The target is human myosin phosphatase Rho-interacting protein (MPRIP): KPIYGGWLLLAPDGTDFDNPVHRSRKWQRRFFILYEHGLLRYALDEMPTTLPQGTINMNQCTDVVDGEGRTGQKFSLCILTPEKEHFIRAETKEIVSGWLEMLMVYPR

The starting nanobody, numbered sequentially along its chain, is: EVQLVESGGGLVQPGGSLRLSCAASGFAFSIYSMAWYRQAPGKGRELVARIYSGGSTYYADSVKGRFTISRDNAKNTLYLQMNSLRPEDTAVYYCAAKLWRGRVDFTEDAYDYWGQGTLVTVSS

A model of the two together, with the target as the first chain:
């Protein structure tokens, strides 16, 4: 059922990277799990049954793009949905590339 | 350099107790899933207990109610409290660490680091 997982940094909900106050906000460490049905959930630890902090329905995702231009952070991605933008960041290029590969199959 | 060093094994009578420790170094212990495995002579290695980074646990049916896995992230140490020991608990006990990063794989081969093992013998 789960197909991919890992620790990532998540920008706080509602972060506007054009607003300097928002750019100083601490990114939140979350464990992300991608399920085969396109649900991407994140939580405070890696156990699949831990109450999630949030979810992203990748089946409604419109694009997954490089995030550096928007966030100023290397190894970041922007996941676009009709409801909002989600910004995630990895520690290395290898990690973010693996996530991009898994996530970019969803946008249509 | 990553190290996992088990200790606390020994000879104990049936019904007795032992506490195993696994001292970890060289990696970010607090975000890893940790496990105890054991291997009896002539048998394959089997999962005994697992503890996730947030503290949730899993136990093999053969040890439920008798063994308790715990971790101290401040000391980078994993523990296994073994009570009501039986002769069939005789085995080399191994500490293992896994950082889930990527595709799902919780098989024995998917653990990143292993200790050298500590021998537990339960015998009259």
């Amino acid at each position: 059922k789960p197909i991919y997982g890992g620790w990532l940094l998540l920008a706080p909900d509602g972060t506007d990277f054009d607003n300097p106050v928002h750019r100083s906000r601490k990114w939140q460490r979350r464990f992300f799990i991608l399920y085969e049905h396109g649900l991407l959930r994140y939580a405070l630890d890696e156990m699949p049954t831990t109450l999630p902090q949030g979810t992203i329905n990748m089946n409604q995702c419109t694009d997954v793009v490089d995030g550096e231009g928007r966030t100023g952070q290397k190894f970041s991605l922007c996941i676009l949905t009709p409801e909002k933008e989600h910004f995630i960041r990895a520690e290395t290029k290898e990690i973010v590339s693996g996530w991009l590969e898994m996530l970019m199959v969803y946008p249509r | 350099e990553v190290q996992l060093v088990e200790s606390g094994g020994g000879l104990v009578q049936p019904g007795g107790s032992l506490r195993l420790s696994c001292a970890a170094s060289g990696f970010a212990f607090s975000i890893y899933s940790m496990a105890w495995y054991r291997q009896a002579p002539g048998k394959g290695r089997e999962l005994v207990a697992r503890i996730y980074s947030g503290g949730s646990t899993y136990y093999a049916d053969s040890v439920k109610g008798r063994f308790t896995i715990s971790r101290d992230n401040a000391k980078n140490t994993l523990y296994l409290q073994m009570n009501s020991l039986r002769p069939e608990d005789t085995a080399v006990y191994y500490c293992a660490a896994k950082l889930w990063r990527g595709r799902v794989d919780f098989t024995e081969d998917a653990y990143d680091y292993w200790g050298q093992g500590t021998l537990v013998t339960v015998s009259s």

All structures and binding changes here are computed, and none has been checked by experiment.

The first variant substitutes S to H at position 33, in the binder's CDR1, where the serine hydrogen-bonds to target E46. The model predicts greatly impaired binding, so the starting design remains the running best. The variant cannot be placed reliably on the target. A likely reason is that the histidine ring is too bulky for a spot where a small hydroxyl group meets the glutamate.

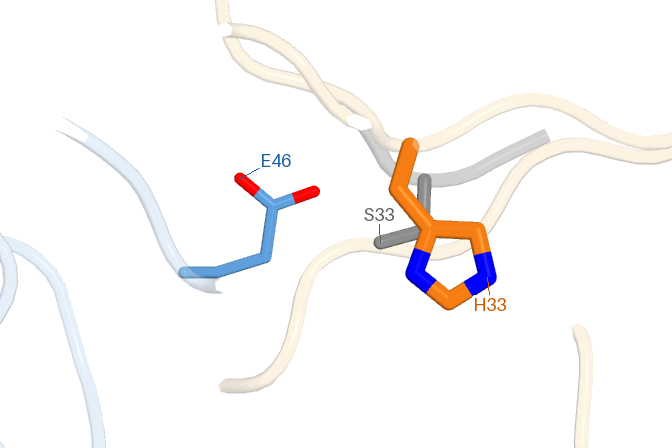
S to H at position 33 with target E46, showing the old side chain in gray, the new one in orange and the target in blue. Here and below, any dashes link polar atoms that lie close in one sampled model; the text counts only contacts that most of the models share.

Next comes R to N at position 101, in CDR3, where the arginine rests against I95 on a target helix. Predicted binding falls sharply, and the substitution is dropped. No dependable complex emerges. Arginine's long stem can cover a hydrophobic side chain, and the short, polar asparagine probably cannot do the same.

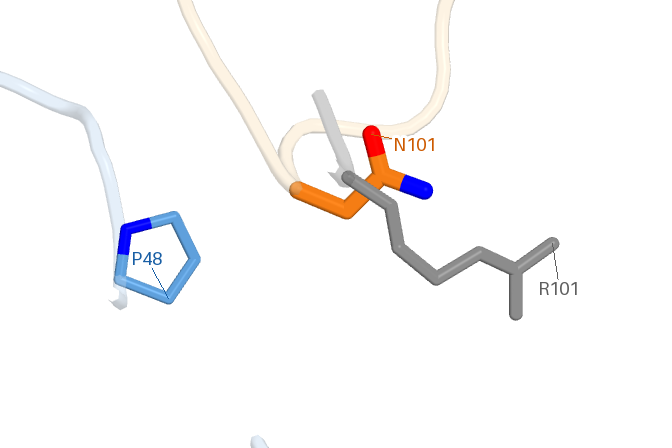
R to N at position 101 with target P48, the earlier binder overlaid on the new pose.

Two substitutions now arrive together: S to T at position 33 and F to Y at position 106. Binder S33 hydrogen-bonds to target E46, while F106 in CDR3 has no consistent partner. In predicted binding this variant is improved, and it becomes the running best. T33 keeps the hydrogen bond, and Y106 just grazes target P2. Threonine preserves a small hydroxyl side chain and tyrosine adds a hydroxyl to the ring, but neither can be credited alone.

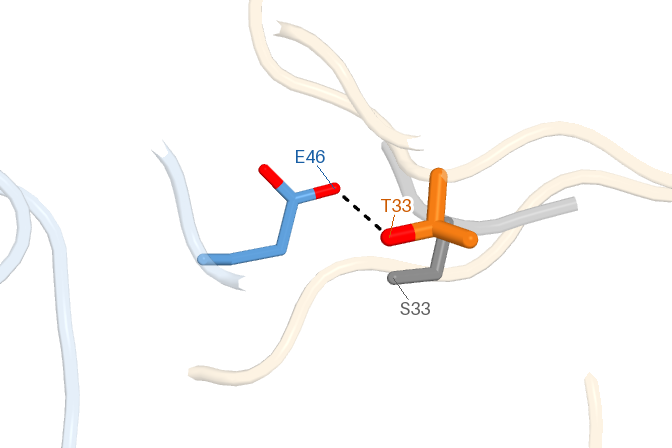
S to T at position 33 with target E46.

With T33 and Y106 carried forward, a variant substitutes G to I at position 102. This CDR3 glycine forms a backbone-to-backbone hydrogen bond with G5 in a target strand. Judged against the running best, the computed effect is a large reduction in binding, and glycine stays. The binder's placement becomes uncertain, plausibly because a branched side chain keeps the two backbones apart.

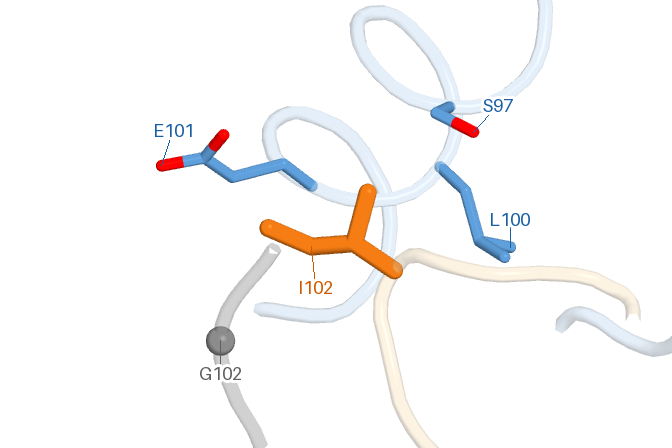
G to I at position 102 with target S97, L100 and E101, the earlier binder overlaid on the new pose.

W to H at position 100 replaces a CDR3 tryptophan that lies across target strand residues Y4, G5, F31 and I33. The substitution is expected to lower affinity and is not kept. H100 touches target F31 and E46 but leaves Y4, G5 and I33. Its small, polar ring may be a poorer partner for this largely hydrophobic surface.

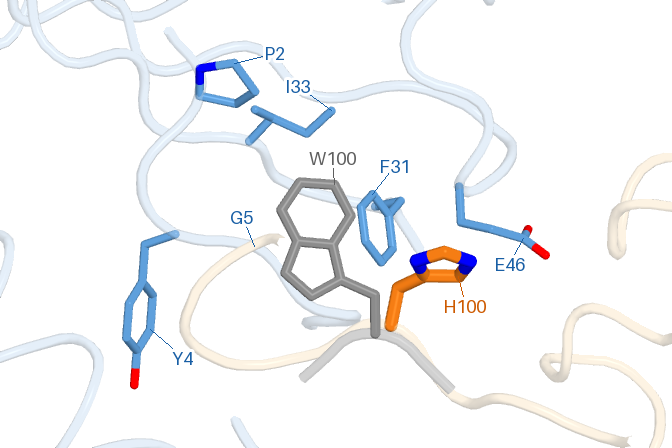
W to H at position 100 with target P2, Y4, G5, F31, I33 and E46.

Another variant pairs R to Q at position 103 with Y to F at position 106. Binder R103 leans on target Y4, and Y106 brushes target P2. The model predicts much weaker binding, so both original residues stay. There is no trustworthy pose to inspect. Glutamine may sit less well against an aromatic ring than the longer, positively charged arginine, but the lost tyrosine hydroxyl could also matter.

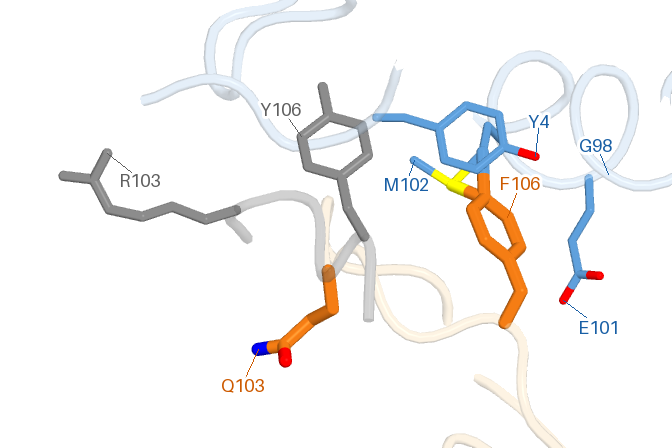
R to Q at position 103 and Y to F at position 106 with target Y4, G98, E101 and M102, the earlier binder overlaid on the new pose.

Y to F at position 106 appears again, now with S to A at position 56. The CDR2 serine sits against target M47, while the tyrosine lightly touches target P2. Computed binding decreases steeply, and the running best is unchanged. The complex is again poorly defined. Each substitution removes a hydroxyl, and their effects cannot be separated. The starting design has a defined interface with F106, so that residue does not always prevent one.

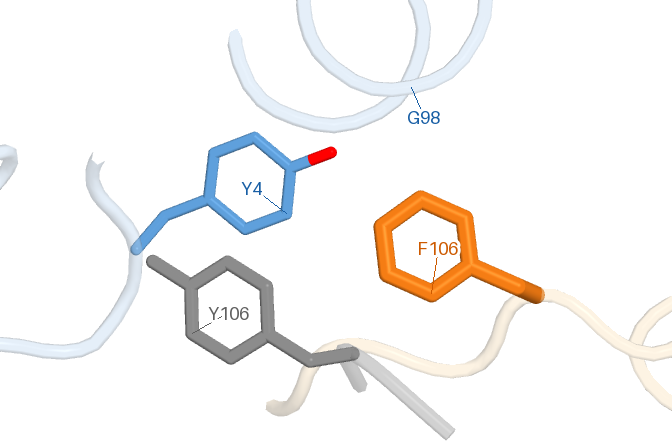
Y to F at position 106 with target Y4 and G98, the earlier binder overlaid on the new pose.

W to Y at position 100 returns to the tryptophan covering target Y4, G5, F31 and I33. In modelled binding the variant is improved, and Y100 joins the running best. The tyrosine contacts target F31 and E46, just as histidine does, so the partners alone do not explain the opposite outcomes. Its six-membered ring may fit F31 better, with a hydroxyl that suits the nearby glutamate. Touching more residues, as tryptophan does, need not make a better design.

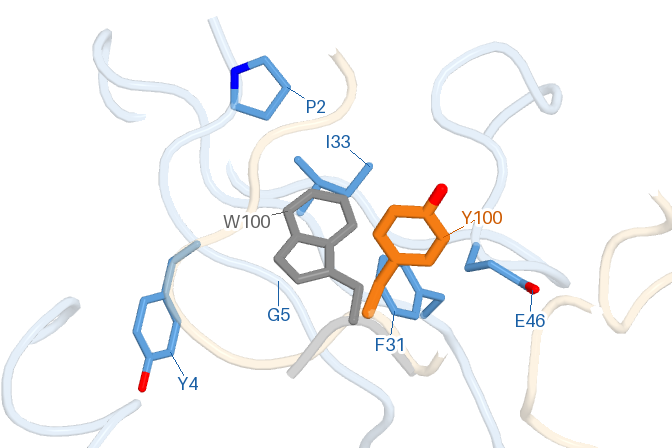
W to Y at position 100 with target P2, Y4, G5, F31, I33 and E46.

The following variant combines I to F at position 31 with V to E at position 104. Binder I31 lies against target W7 and makes a backbone hydrogen bond with it, while V104 nestles against target P2, Y4 and G5. Relative to the running best, the predicted effect is a large loss of binding, and both are discarded. No reliable arrangement is found. A charged glutamate may be costly in valine's mostly nonpolar site, or phenylalanine may crowd W7, or both.

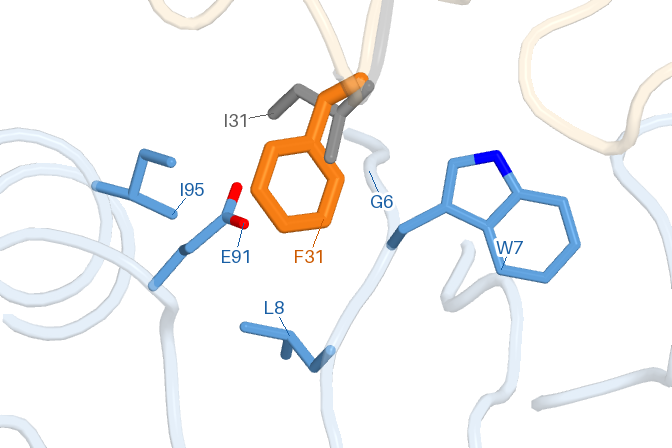
I to F at position 31 with target G6, W7, L8, E91 and I95, the earlier binder overlaid on the new pose.

R to L at position 103 replaces an arginine that now touches both target Y4 and the helix residue M102. This is expected to reduce affinity, so arginine is retained. L103 keeps Y4 but loses M102. Elsewhere, binder I31 gains contact with target R29, and binder R101 loses target I95. Leucine probably lacks the reach to span strand and helix, and the binder may shift as a result.

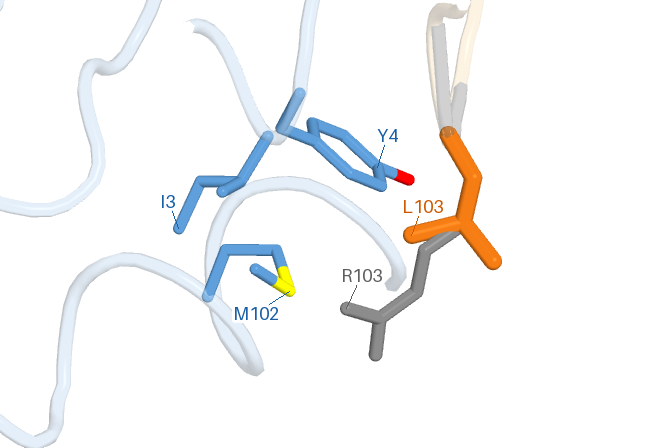
R to L at position 103 with target I3, Y4 and M102.

Next, I to D at position 31 accompanies V to I at position 104. As before, binder I31 engages target W7, and V104 meets target P2, Y4 and G5. The model predicts improved binding, and both substitutions enter the running best. D31 preserves the packing and backbone hydrogen bond with W7 and adds a salt bridge to target R29. I104 keeps valine's partners. The charge pairing is a plausible source of the gain, but so is fuller packing by isoleucine, and neither is tested alone.

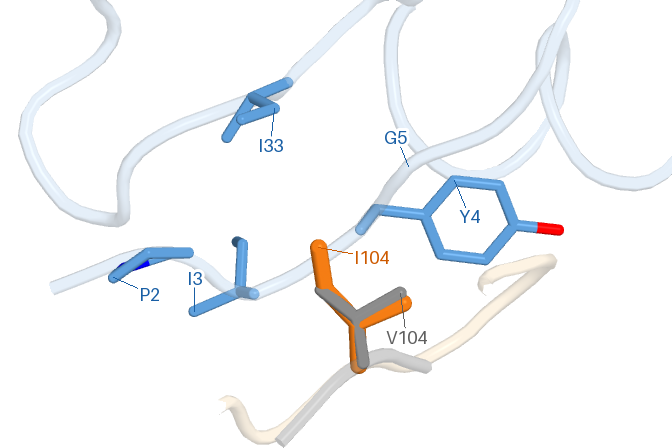
V to I at position 104 with target P2, I3, Y4, G5 and I33.

G to A at position 102 adds only a methyl group to the residue whose backbone bonds to target G5. Predicted binding drops greatly, and glycine is kept. Even this small addition leaves the binder without a convincing pose. Either there is no room for a side chain, it seems, or the loop needs backbone angles that only glycine adopts easily.

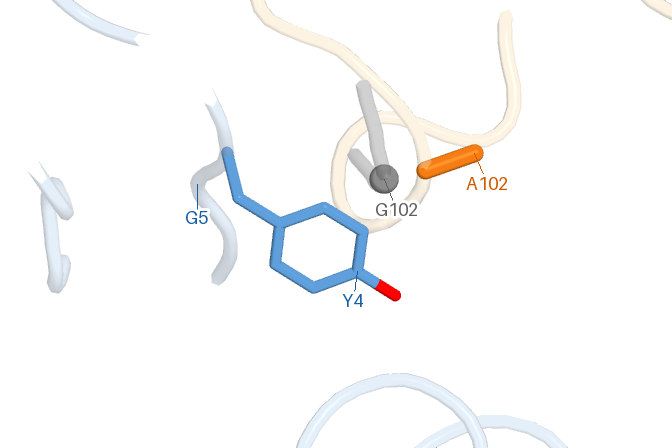
G to A at position 102 with target Y4 and G5.

G to F at position 102 puts an aromatic ring at the same backbone contact with target G5. In computed binding the variant is severely impaired, and it is set aside. Its pose is unreliable. Any packing the ring might offer apparently fails to make up for disturbing the close approach of the chains.

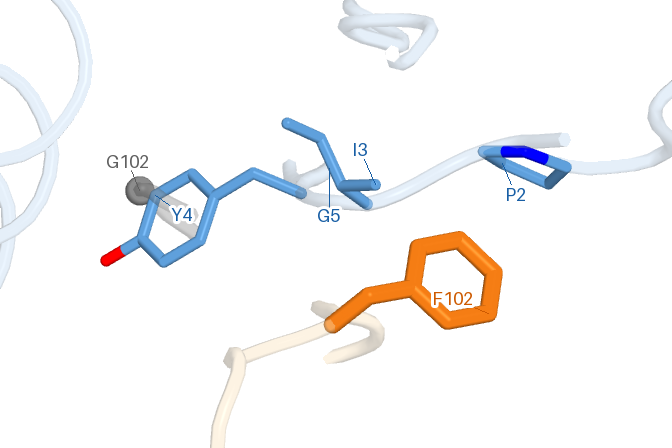
G to F at position 102 with target P2, I3, Y4 and G5, the earlier binder overlaid on the new pose.

A further variant joins S to M at position 56 with G to W at position 102. The serine touches target M47, and the glycine pairs with the backbone of target G5. Against the running best, the expected effect is a large reduction in binding, and neither is adopted. No credible complex results. The other substitutions at position 102 make tryptophan the likelier cause, leaving methionine's own effect unknown.

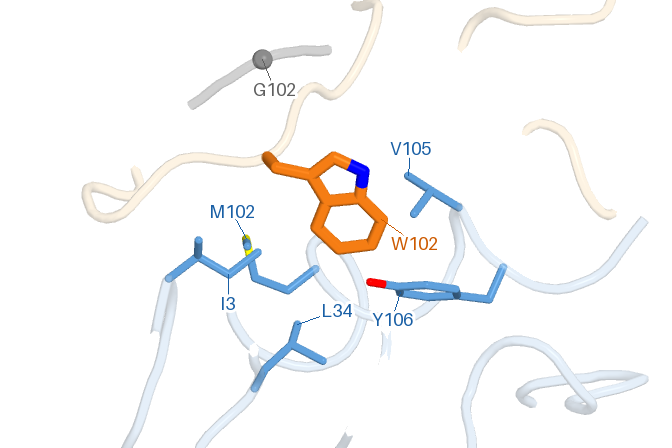
G to W at position 102 with target I3, L34, M102, V105 and Y106, the earlier binder overlaid on the new pose.

The best design overall carries D31, T33, Y100, I104 and Y106. Its interface is modelled with confidence, and it is predicted to bind far better than the start. Its sequence is: EVQLVESGGGLVQPGGSLRLSCAASGFAFSDYTMAWYRQAPGKGRELVARIYSGGSTYYADSVKGRFTISRDNAKNTLYLQMNSLRPEDTAVYYCAAKLYRGRIDYTEDAYDYWGQGTLVTVSS

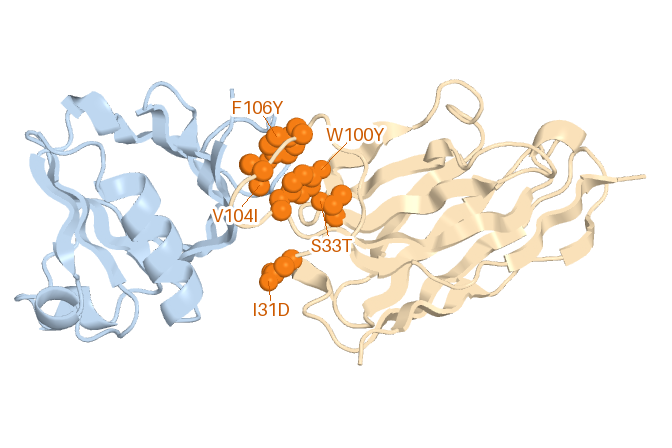
The whole final complex, with the target in pale blue, the binder in pale orange and side chains that differ from the start as orange spheres.

The predictions favor a CDR3 that lies close along the target strand, with glycine at position 102 bonding to the backbone of target G5. Around it, they favor tyrosine at 100 against target F31 and E46, long arginines at 101 and 103 reaching target I95, Y4 and M102, and a branched hydrophobic residue at 104 against target P2, Y4 and G5. In the final complex, binder Y106 touches target P2, I33 and P48 and hydrogen-bonds to the E46 backbone, though its contribution is never isolated.

In CDR1 and CDR2, the favored design meets the target loop with small hydroxyl residues: T33 and S53 bond to E46, and S56 touches M47. Binder Y52 lies against both of those target residues and, like S53, is never varied. An aspartate at 31 complements target R29 while keeping contact with W7.

Above all, the predictions argue against replacing G102. They also disfavor histidine at 33 or 100 and shorter replacements for either arginine. With less certainty, because these come only in pairs, they discourage a bulky ring at 31, a negative charge at 104 and removing the hydroxyls at 56 and 106.